# Mutations in an antibody Fv against a DUF503 protein

The target was a DUF503 domain-containing protein from Deinococci: MLGYIGTYTCRLEMPWVDNLKEKRALVRPVVERLKSRFPVSVARLDGLDSHDWEVIGAVTISSDPQWIEETLHKVAEFVAGNGEYRVTDETFDVLPLE

The starting Fv, with heavy (HC) and light (LC) chains each numbered sequentially, was: VH: QVQLVQSGAEVKKPGSSVKVSCKASGGSFRFYYLGWVRQAPGQGLEWMGVINLFYGDTDYPQRFQGRVTITADESTATAYMELRSLRSDDTAVYYCARAQNRGSVNGGFGYWGQGTLVTVSS VL: DIQMTQSPSSLSASVGDRVTITCRASDMIKFYLNWYQHKPGEAPKLLIYSADVLQTGVPSRFSGSGSGTDFTLTINNLQPEDFATYYCQQSYTLPLSFGGGTKVEIK

Computed backbone of the complex, before any changes:
């Protein structure tokens, strides 16, 4: 048994924002805190040049799928509680490597 | 698919208590808020309280504080709502509902049980 | 606690009409406002969350708007299946709270 990979993605929406600088000021702190506080790799996946939305994702690996589920739950909870945006289109997956 | 299946209708006397169950299937149980809502005849929807299934903490509106207890059993994927000191105006349909987002109530409640009629009469 | 005031309490409309329902919070709730449809004998159904995000499977004739304290649900091209009671609900702070409901009736 090799282990499991877990993924989390969501869409962040901030329709009151009308420029990239303001969007980055809302999104970047959340992404940087995810990278530093959780054992996950984080990427900006879509909407990087849009001023009012962005898709982000997080991924992790472990031999323990329950640990993955709990880790990504805490990621999702952090995203929902730590920014001025709407969270939509959440996806969550745990896949065996083997 | 996520399904919430509630226990059957109950008829109770004033002063007694009722415990309604809500069994979840088709998805992860413990990563979401679960709440209870009721509707008395001719009235609107009313929140009775919520539980964070991951941490176990609960929150109740002041009018139900002290009378309602929401609990959960992860091993059976079942939540419970107990309402004590029943009165005739507690006659209502009781619904359980699960939040659609992990760890947050902010995205609303996307999954609902079928409802449980509780009738309180002497 | 946050009270939600919904208006009108009822309205009559015909198939094809555009209807508008309003909801006001007693305190700032940003965009954390959800809309539900409820028909007798059925469980409530989430239509819109976060003020203007359409729930999966909900027809595009439904739309939401607003932020802060004032919110609106709009139903364009009203259909026979849309005759129901609609509730707003804030999810900004606990305890959660519903508006009083708006019954949309035929004619």
């Amino acid at each position: 048994m090799l282990g499991y990979i877990g993924t989390y993605t969501c869409r962040l929406e901030m329709p009151w924002v009308d420029n990239l600088k303001e969007k980055r000021a809302l999104v970047r702190p959340v992404v940087e805190r995810l990278k530093s506080r959780f054992p996950v790799s984080v990427a900006r996946l879509d909407g990087l040049d849009s001023h009012d939305w962005e898709v982000i994702g997080a991924v992790t690996i472990s031999s323990d799928p329950q640990w993955i589920e709990e880790t990504l739950h805490k990621v999702a909870e952090f995203v929902a509680g730590n920014g001025e945006y709407r969270v939509t289109d959440e996806t969550f997956d745990v896949l065996p490597l083997e | 698919q996520v399904q919430l299946v509630q226990s059957g209708a109950e008829v109770k006397k004033p002063g007694s208590s009722v415990k309604v169950s809500c069994k979840a299937s088709g998805g992860s149980f413990r990563f979401y808020y679960l709440g209870w809502v009721r509707q008395a005849p001719g009235q609107g929807l009313e929140w009775m309280g919520v539980i964070n299934l991951f941490y176990g903490d609960t929150d109740y509106p002041q009018r139900f504080q002290g009378r309602v207890t929401i609990t959960a059993d992860e091993s059976t994927a079942t939540a419970y709502m107990e309402l004590r000191s029943l009165r005739s105006d507690d006659t209502a349909v009781y619904y359980c509902a699960r939040a659609q987002n992990r760890g947050s109530v902010n995205g609303g409640f996307g999954y609902w049980g079928q409802g449980t009629l509780v009738t309180v009469s002497s | 606690d946050i009270q939600m005031t919904q208006s009108p309490s009822s309205l009559s409309a015909s198939v094809g009409d555009r209807v508008t329902i309003t909801c006001r919070a007693s305190d700032m709730i940003k965009f954390y406002l959800n809309w539900y449809q409820h028909k007798p004998g059925e469980a409530p159904k989430l239509l819109i969350y976060s003020a203007d995000v359409l729930q999966t499977g909900v027809p595009s004739r439904f739309s939401g708007s607003g932020s802060g304290t004032d919110f609106t649900l709009t139903i364009n091209n009203l259909q026979p299946e849309d005759f129901a009671t609609y509730y707003c609900q804030q999810s900004y702070t606990l305890p959660l709270s519903f508006g009083g409901g708006t019954k949309v009736e035929i004619k």

All structures and binding outcomes here were computed predictions, and none was checked by experiment.

1. We begin with HC R102→I / HC N106→Y, both in CDR-H3. The arginine had rested against target F92, while the asparagine only grazed target A80. The modelled interaction got stronger, and this mutant became the working design. HC I102 nestled among target Y8, H73, A76, E90 and F92, with a backbone hydrogen bond to E90, and HC Y106 lay against target A80. Nearby, HC R30 switched its salt bridge from target E70 to E69. Better burial of nonpolar surface probably helped, though neither mutation could be credited alone.

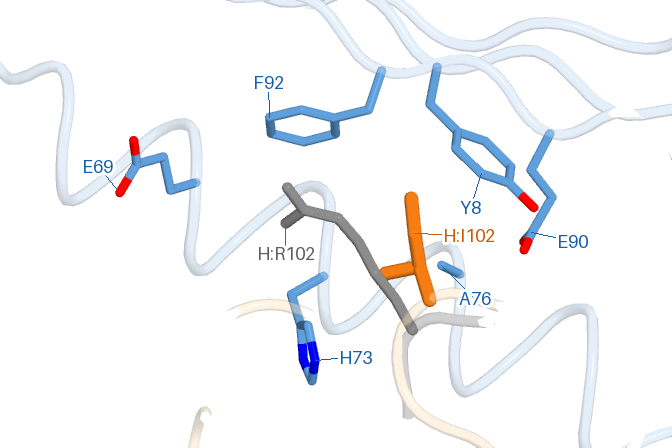
HC R102→I, with the old side chain gray, the new one orange, and target residues including Y8, A76 and F92 blue. These views use one predicted model apiece and draw its polar contacts as dashes; the text counts only contacts that most of the models share.

2. HC I102→W put a double ring where isoleucine had sat among target Y8, H73, A76, E90 and F92. This was predicted to be very harmful. The mutant could not be placed reliably on the target, which suggested that the space was too tight for a broad, rigid indole.

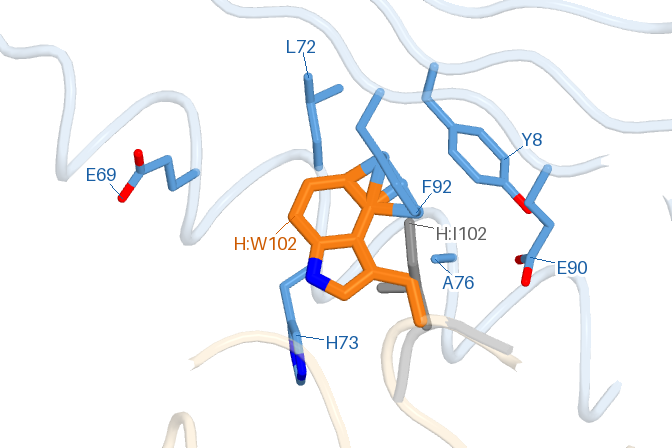
HC I102→W among target Y8, H73, A76, E90 and F92.

3. In CDR-H1, HC R30→Y / HC F31→K replaced an arginine paired with target E69 and a phenylalanine touching target E69, H73 and F92. The result was a much poorer predicted binder, with no trustworthy binding geometry. Lysine may have lacked the flat surface needed against target F92, but the new tyrosine could also have been responsible.

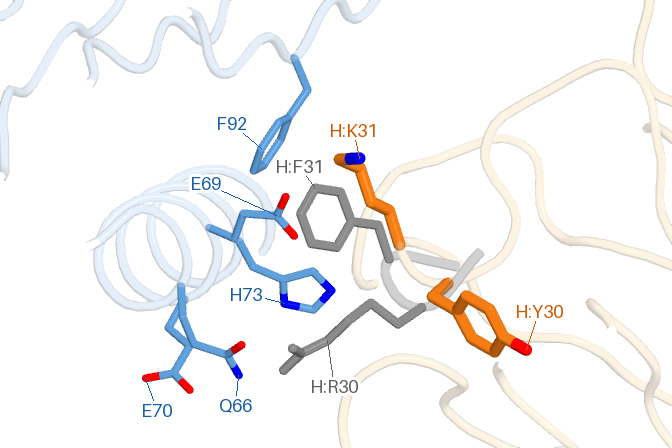
HC R30→Y / HC F31→K near target E69, E70, H73 and F92.

4. HC N101→R / HC G107→S returned to CDR-H3, where the asparagine had brushed target V87 and E90 and the glycine had no lasting contact. Predicted binding fell sharply, and the complex found no dependable arrangement. Such sparse contacts did not explain the drop. Arginine might have crowded the interface, or the loop might have needed glycine's flexibility.

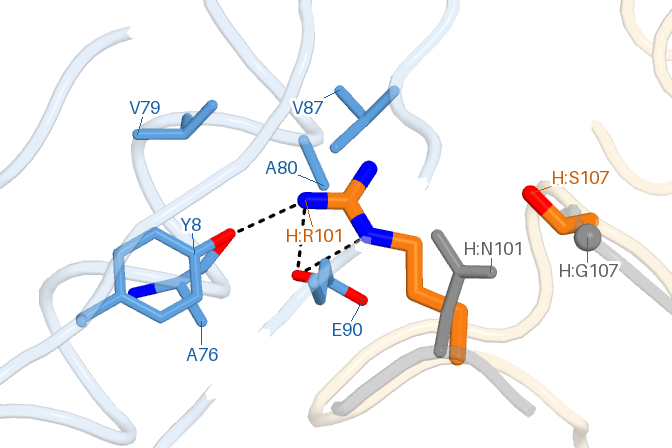
HC N101→R / HC G107→S with target A80, V87 and E90.

5. HC F31→Y / HC G103→A added a hydroxyl and a methyl group. The phenylalanine had lain against target E69, H73 and F92, and the glycine had skimmed target H73 and E77. The pair was predicted to boost binding and was carried forward. HC Y31 hydrogen-bonded to target E69 while staying against F92, and HC A103 fitted against the target helix at H73, A76 and E77. Either the new polar bond or the filling of a small gap could have accounted for the gain.

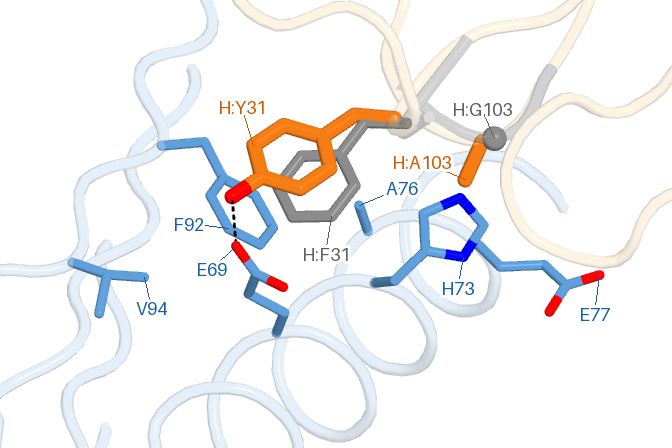
HC F31→Y / HC G103→A beside target E69, H73, A76, E77 and F92.

6. Next came HC Y31→R / LC S50→Y. The tyrosine had contacted target E69, H73 and F92, and the CDR-L2 serine had engaged target R86. This mutant was a better predicted binder and took over as the working design. HC R31 formed a salt bridge with target E69, and both leaned on target F92 and hydrogen-bonded to its backbone. LC Y50 stretched along target R86, V87 and T88, bonding to the V87 backbone. Together these apparently outweighed the loss of the HC R30 salt bridge to target E69 and the HC N101 hydrogen bond to target E90.

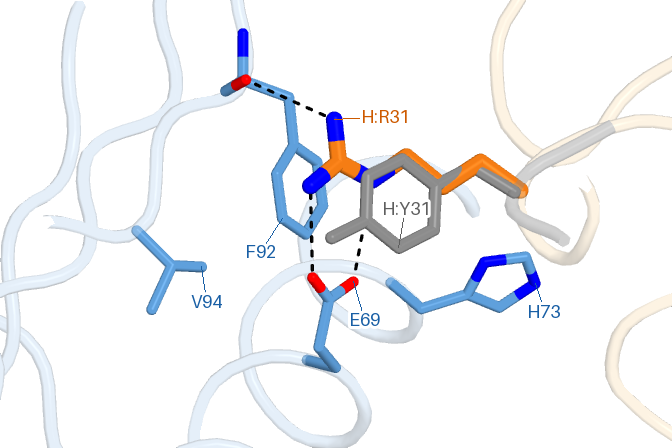
HC Y31→R with target E69, H73, F92 and V94.

7. HC R31→F / HC I102→L exchanged the arginine spanning target E69 and F92, along with the isoleucine touching target A76, E90 and F92. The modelled interaction weakened. HC F31 met target E69, H73 and F92 without the arginine's polar bonds. HC L102 kept its backbone bond to target E90 but packed only against F92. Both the missing charge and leucine's different branching were plausible causes.

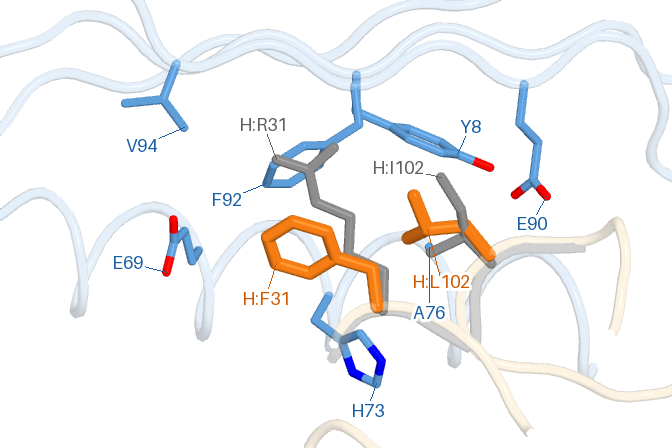
HC R31→F / HC I102→L near target E69, A76, E90 and F92.

8. With HC I102→F / LC Y50→G, a ring replaced the isoleucine beside target A76, E90 and F92, and glycine replaced the tyrosine along target R86 to T88. The combination was predicted to diminish binding greatly. HC F102 lay over target E90, T91 and F92, no longer reaching A76, and LC G50 offered just a backbone bond to target R86. New contacts elsewhere, including HC Y106 with target G81, apparently could not make up for the lost packing.

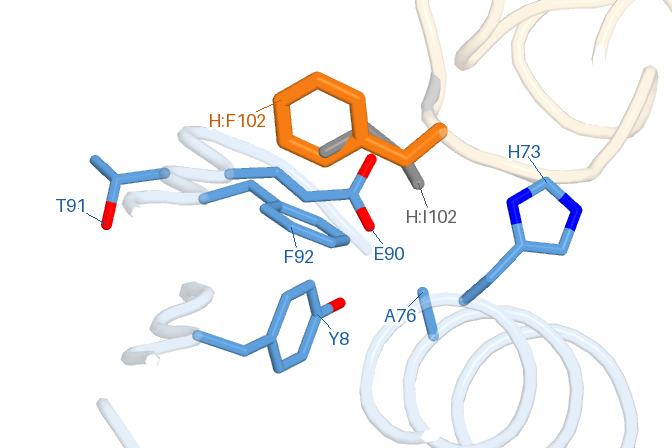
HC I102→F with target A76, E90, T91 and F92.

9. HC F54→Y / LC V53→Q altered CDR-H2 and CDR-L2. The phenylalanine had covered target E69, E70 and H73, whereas the valine scarcely reached target E13 and R86. The modelled interaction became far weaker, leaving the Fv's position uncertain. Both mutations added polarity, which can be costly to bury, but there were no reliable contacts to identify the cause.

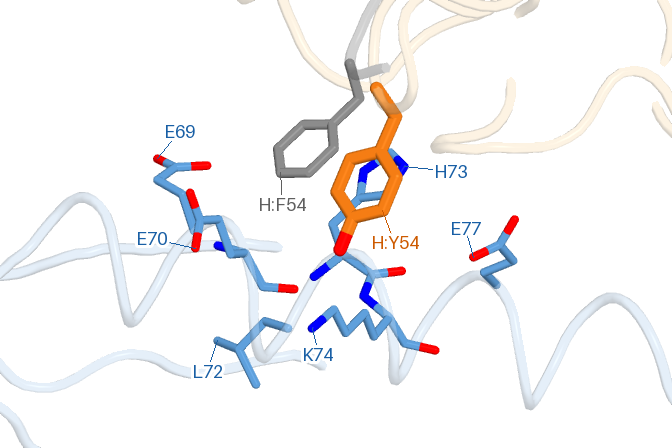
HC F54→Y, laid onto the earlier design's pose, beside target E69, E70 and H73.

10. LC F31→I / LC Y50→S exchanged two aromatic residues, one in CDR-L1 against target W16, Y85 and R86, the other along target R86 to T88. These mutations were predicted to be severely harmful, and no convincing complex emerged. Earlier designs had docked with serine at LC 50, so suspicion fell on the isoleucine, or on removing both rings at once.

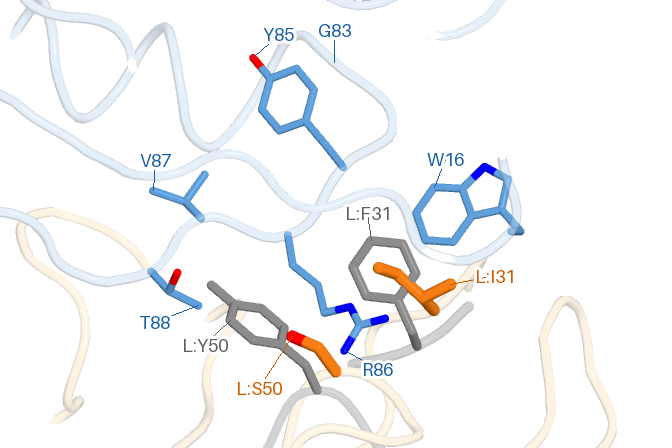
LC F31→I / LC Y50→S with target W16, Y85, R86, V87 and T88.

11. HC R30→T shortened a residue that by now made only glancing contact with target Q66 and H73. The mutation was predicted to be helpful and joined the working design. Threonine merely brushed target H73, so the contacts did not explain the gain. With HC R31 already paired to target E69, a long, charged neighbour may have been an unnecessary burden.

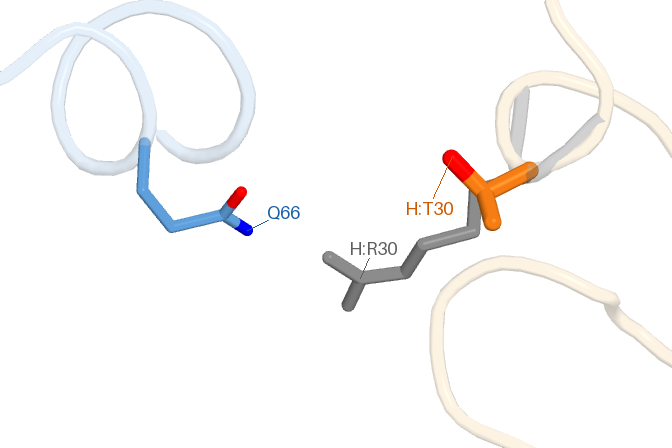
HC R30→T near target Q66.

12. LC F31→M substituted a flexible hydrophobic chain for the ring resting on target W16, Y85 and R86. It gave a far poorer predicted binder that could not be docked with any certainty. Because this mutation came alone, it suggested that hydrophobicity was insufficient here and that the patch favored a flat aromatic face.

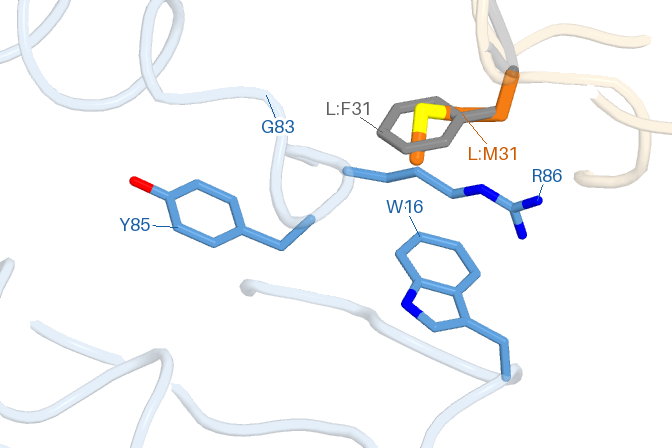
LC F31→M, superimposed on the earlier design's pose, with target W16, Y85 and R86.

13. HC R31→F, this time on its own, restored the starting residue in place of the arginine bonded to target E69 and F92. Predicted binding diminished. The ring still touched both target residues, but the salt bridge and the hydrogen bond to the backbone were gone. Those polar interactions were therefore the likely source of arginine's advantage.

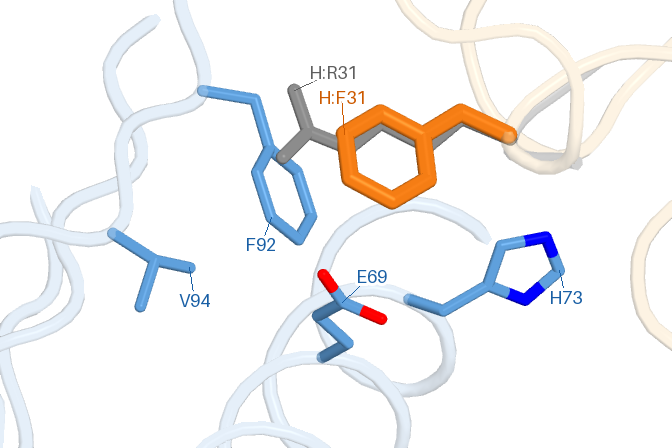
HC R31→F beside target E69, H73, F92 and V94.

14. In HC Y55→P / LC F31→Y, the original tyrosine had leaned on target H73, and the phenylalanine on target W16, Y85 and R86. The modelled interaction got weaker. HC P55 made no consistent contact, and its neighbour HC F54 lost touch with target E69. LC Y31 stayed against target W16 and R86 and hydrogen-bonded to the Y85 backbone. Proline may have distorted CDR-H2, although a cost from the light-chain hydroxyl could not be excluded.

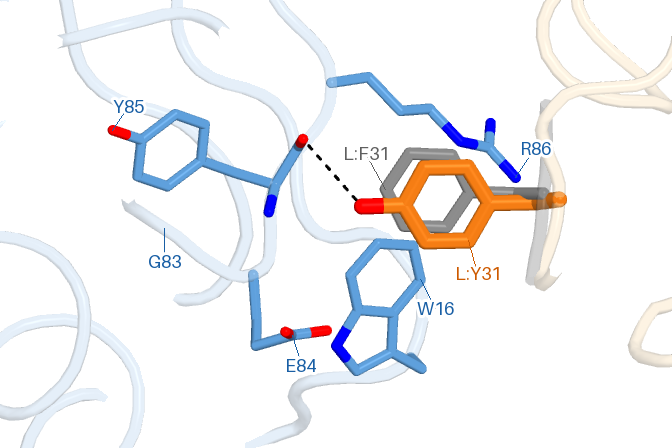
LC F31→Y with target W16, E84, Y85 and R86.

15. HC A103→N / LC Y50→W enlarged both the alanine facing target H73, A76 and E77 and the tyrosine lining target R86 to T88. The pair was predicted to be highly harmful, and the binding mode was left unresolved. Asparagine may have been too large to sit against the helix, while tryptophan added bulk and lacked tyrosine's hydroxyl.

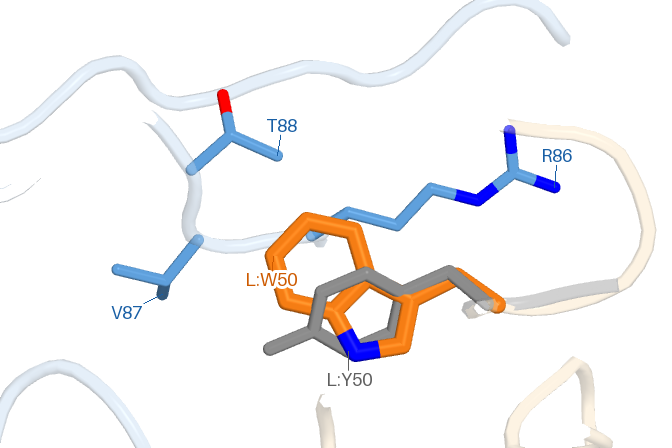
LC Y50→W, overlaid on the earlier design's pose, along target R86, V87 and T88.

16. LC Y49→E / LC D52→N changed a framework tyrosine lying on target T88 and a CDR-L2 aspartate salt-bridged to target R86. Predicted binding dropped steeply. LC E49 hardly reached target R86 and T88, and LC N52 held R86 by a hydrogen bond alone. Across the interface, HC R31 lost its bond to the target F92 backbone. Relocating the negative charge apparently replaced neither the ion pair nor the ring.

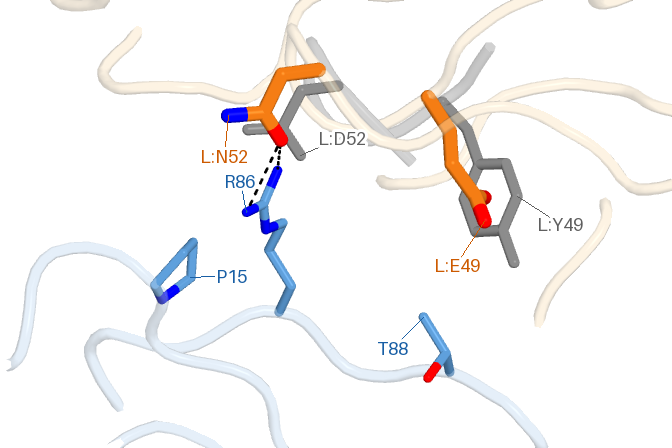
LC Y49→E / LC D52→N near target P15, R86 and T88.

17. HC F54→Y / HC I102→T brought hydroxyls to the ring covering target E69, E70 and H73 and to the position among target Y8, A76, E90 and F92. This was a much poorer predicted binder. HC Y54 lost target E69, and HC T102 kept its backbone bond but stopped packing against target Y8 and E90. HC Y55 gained a hydrogen bond to target E77. Threonine probably underfilled its site, though the tyrosine, also present in mutant 9, may have contributed.

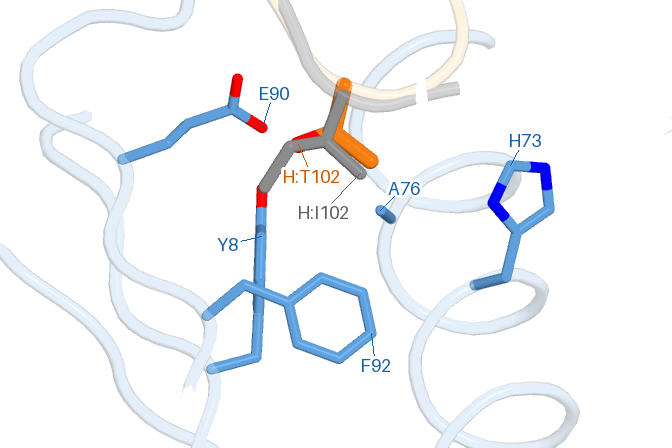
HC I102→T among target Y8, H73, A76, E90 and F92.

The best design overall was mutant 11, a far better predicted binder than the starting Fv, with a confidently modelled interface. It carried HC R30→T / HC F31→R / HC R102→I / HC G103→A / HC N106→Y / LC S50→Y.

Its sequence was: VH: QVQLVQSGAEVKKPGSSVKVSCKASGGSFTRYYLGWVRQAPGQGLEWMGVINLFYGDTDYPQRFQGRVTITADESTATAYMELRSLRSDDTAVYYCARAQNIASVYGGFGYWGQGTLVTVSS VL: DIQMTQSPSSLSASVGDRVTITCRASDMIKFYLNWYQHKPGEAPKLLIYYADVLQTGVPSRFSGSGSGTDFTLTINNLQPEDFATYYCQQSYTLPLSFGGGTKVEIK

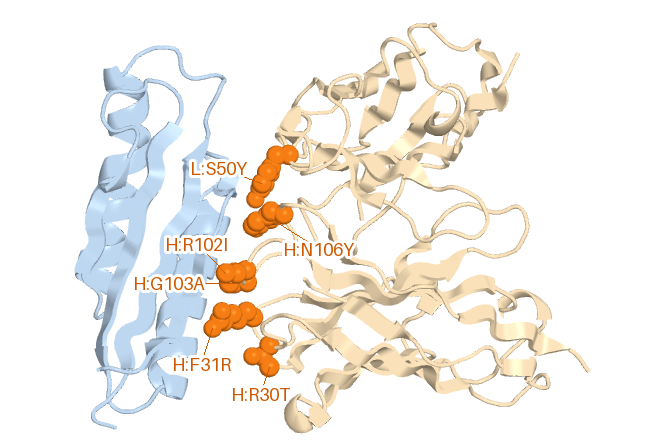
The whole final complex, with the target pale blue, the binder pale orange, and side chains that differ from the start as orange spheres.

So what did this target want from a binder? In CDR-H3, the predictions favored a close fit: isoleucine at HC 102, reaching from target A76 on the helix to Y8, E90 and F92. Alanine at HC 103 and tyrosine at HC 106 extended the helix contact, though neither was tested alone, and asparagine at HC 101 hydrogen-bonded to target V87 and E90. Elsewhere on the heavy chain, they favored arginine at HC 31 to link target E69 and F92, threonine over arginine at HC 30, and the original phenylalanine and tyrosine at HC 54 and 55 around target H73.

On the light chain, the predictions favored aromatic faces along the target's surface: phenylalanine at LC 31 against target W16, Y85 and R86, and tyrosines at LC 49 and 50 on the strand from target R86 to T88. Aspartate at LC 52 supplied the countercharge for target R86.

The clearest things to avoid, each predicted to be harmful on its own, were tryptophan at HC 102, methionine at LC 31 and, less severely, a return to phenylalanine at HC 31. Paired mutations argued more tentatively against other replacements at HC 102, larger residues at HC 101, 103 and 107, a hydroxyl at HC 54, proline at HC 55, and removing the light chain's contacting rings or its salt bridge.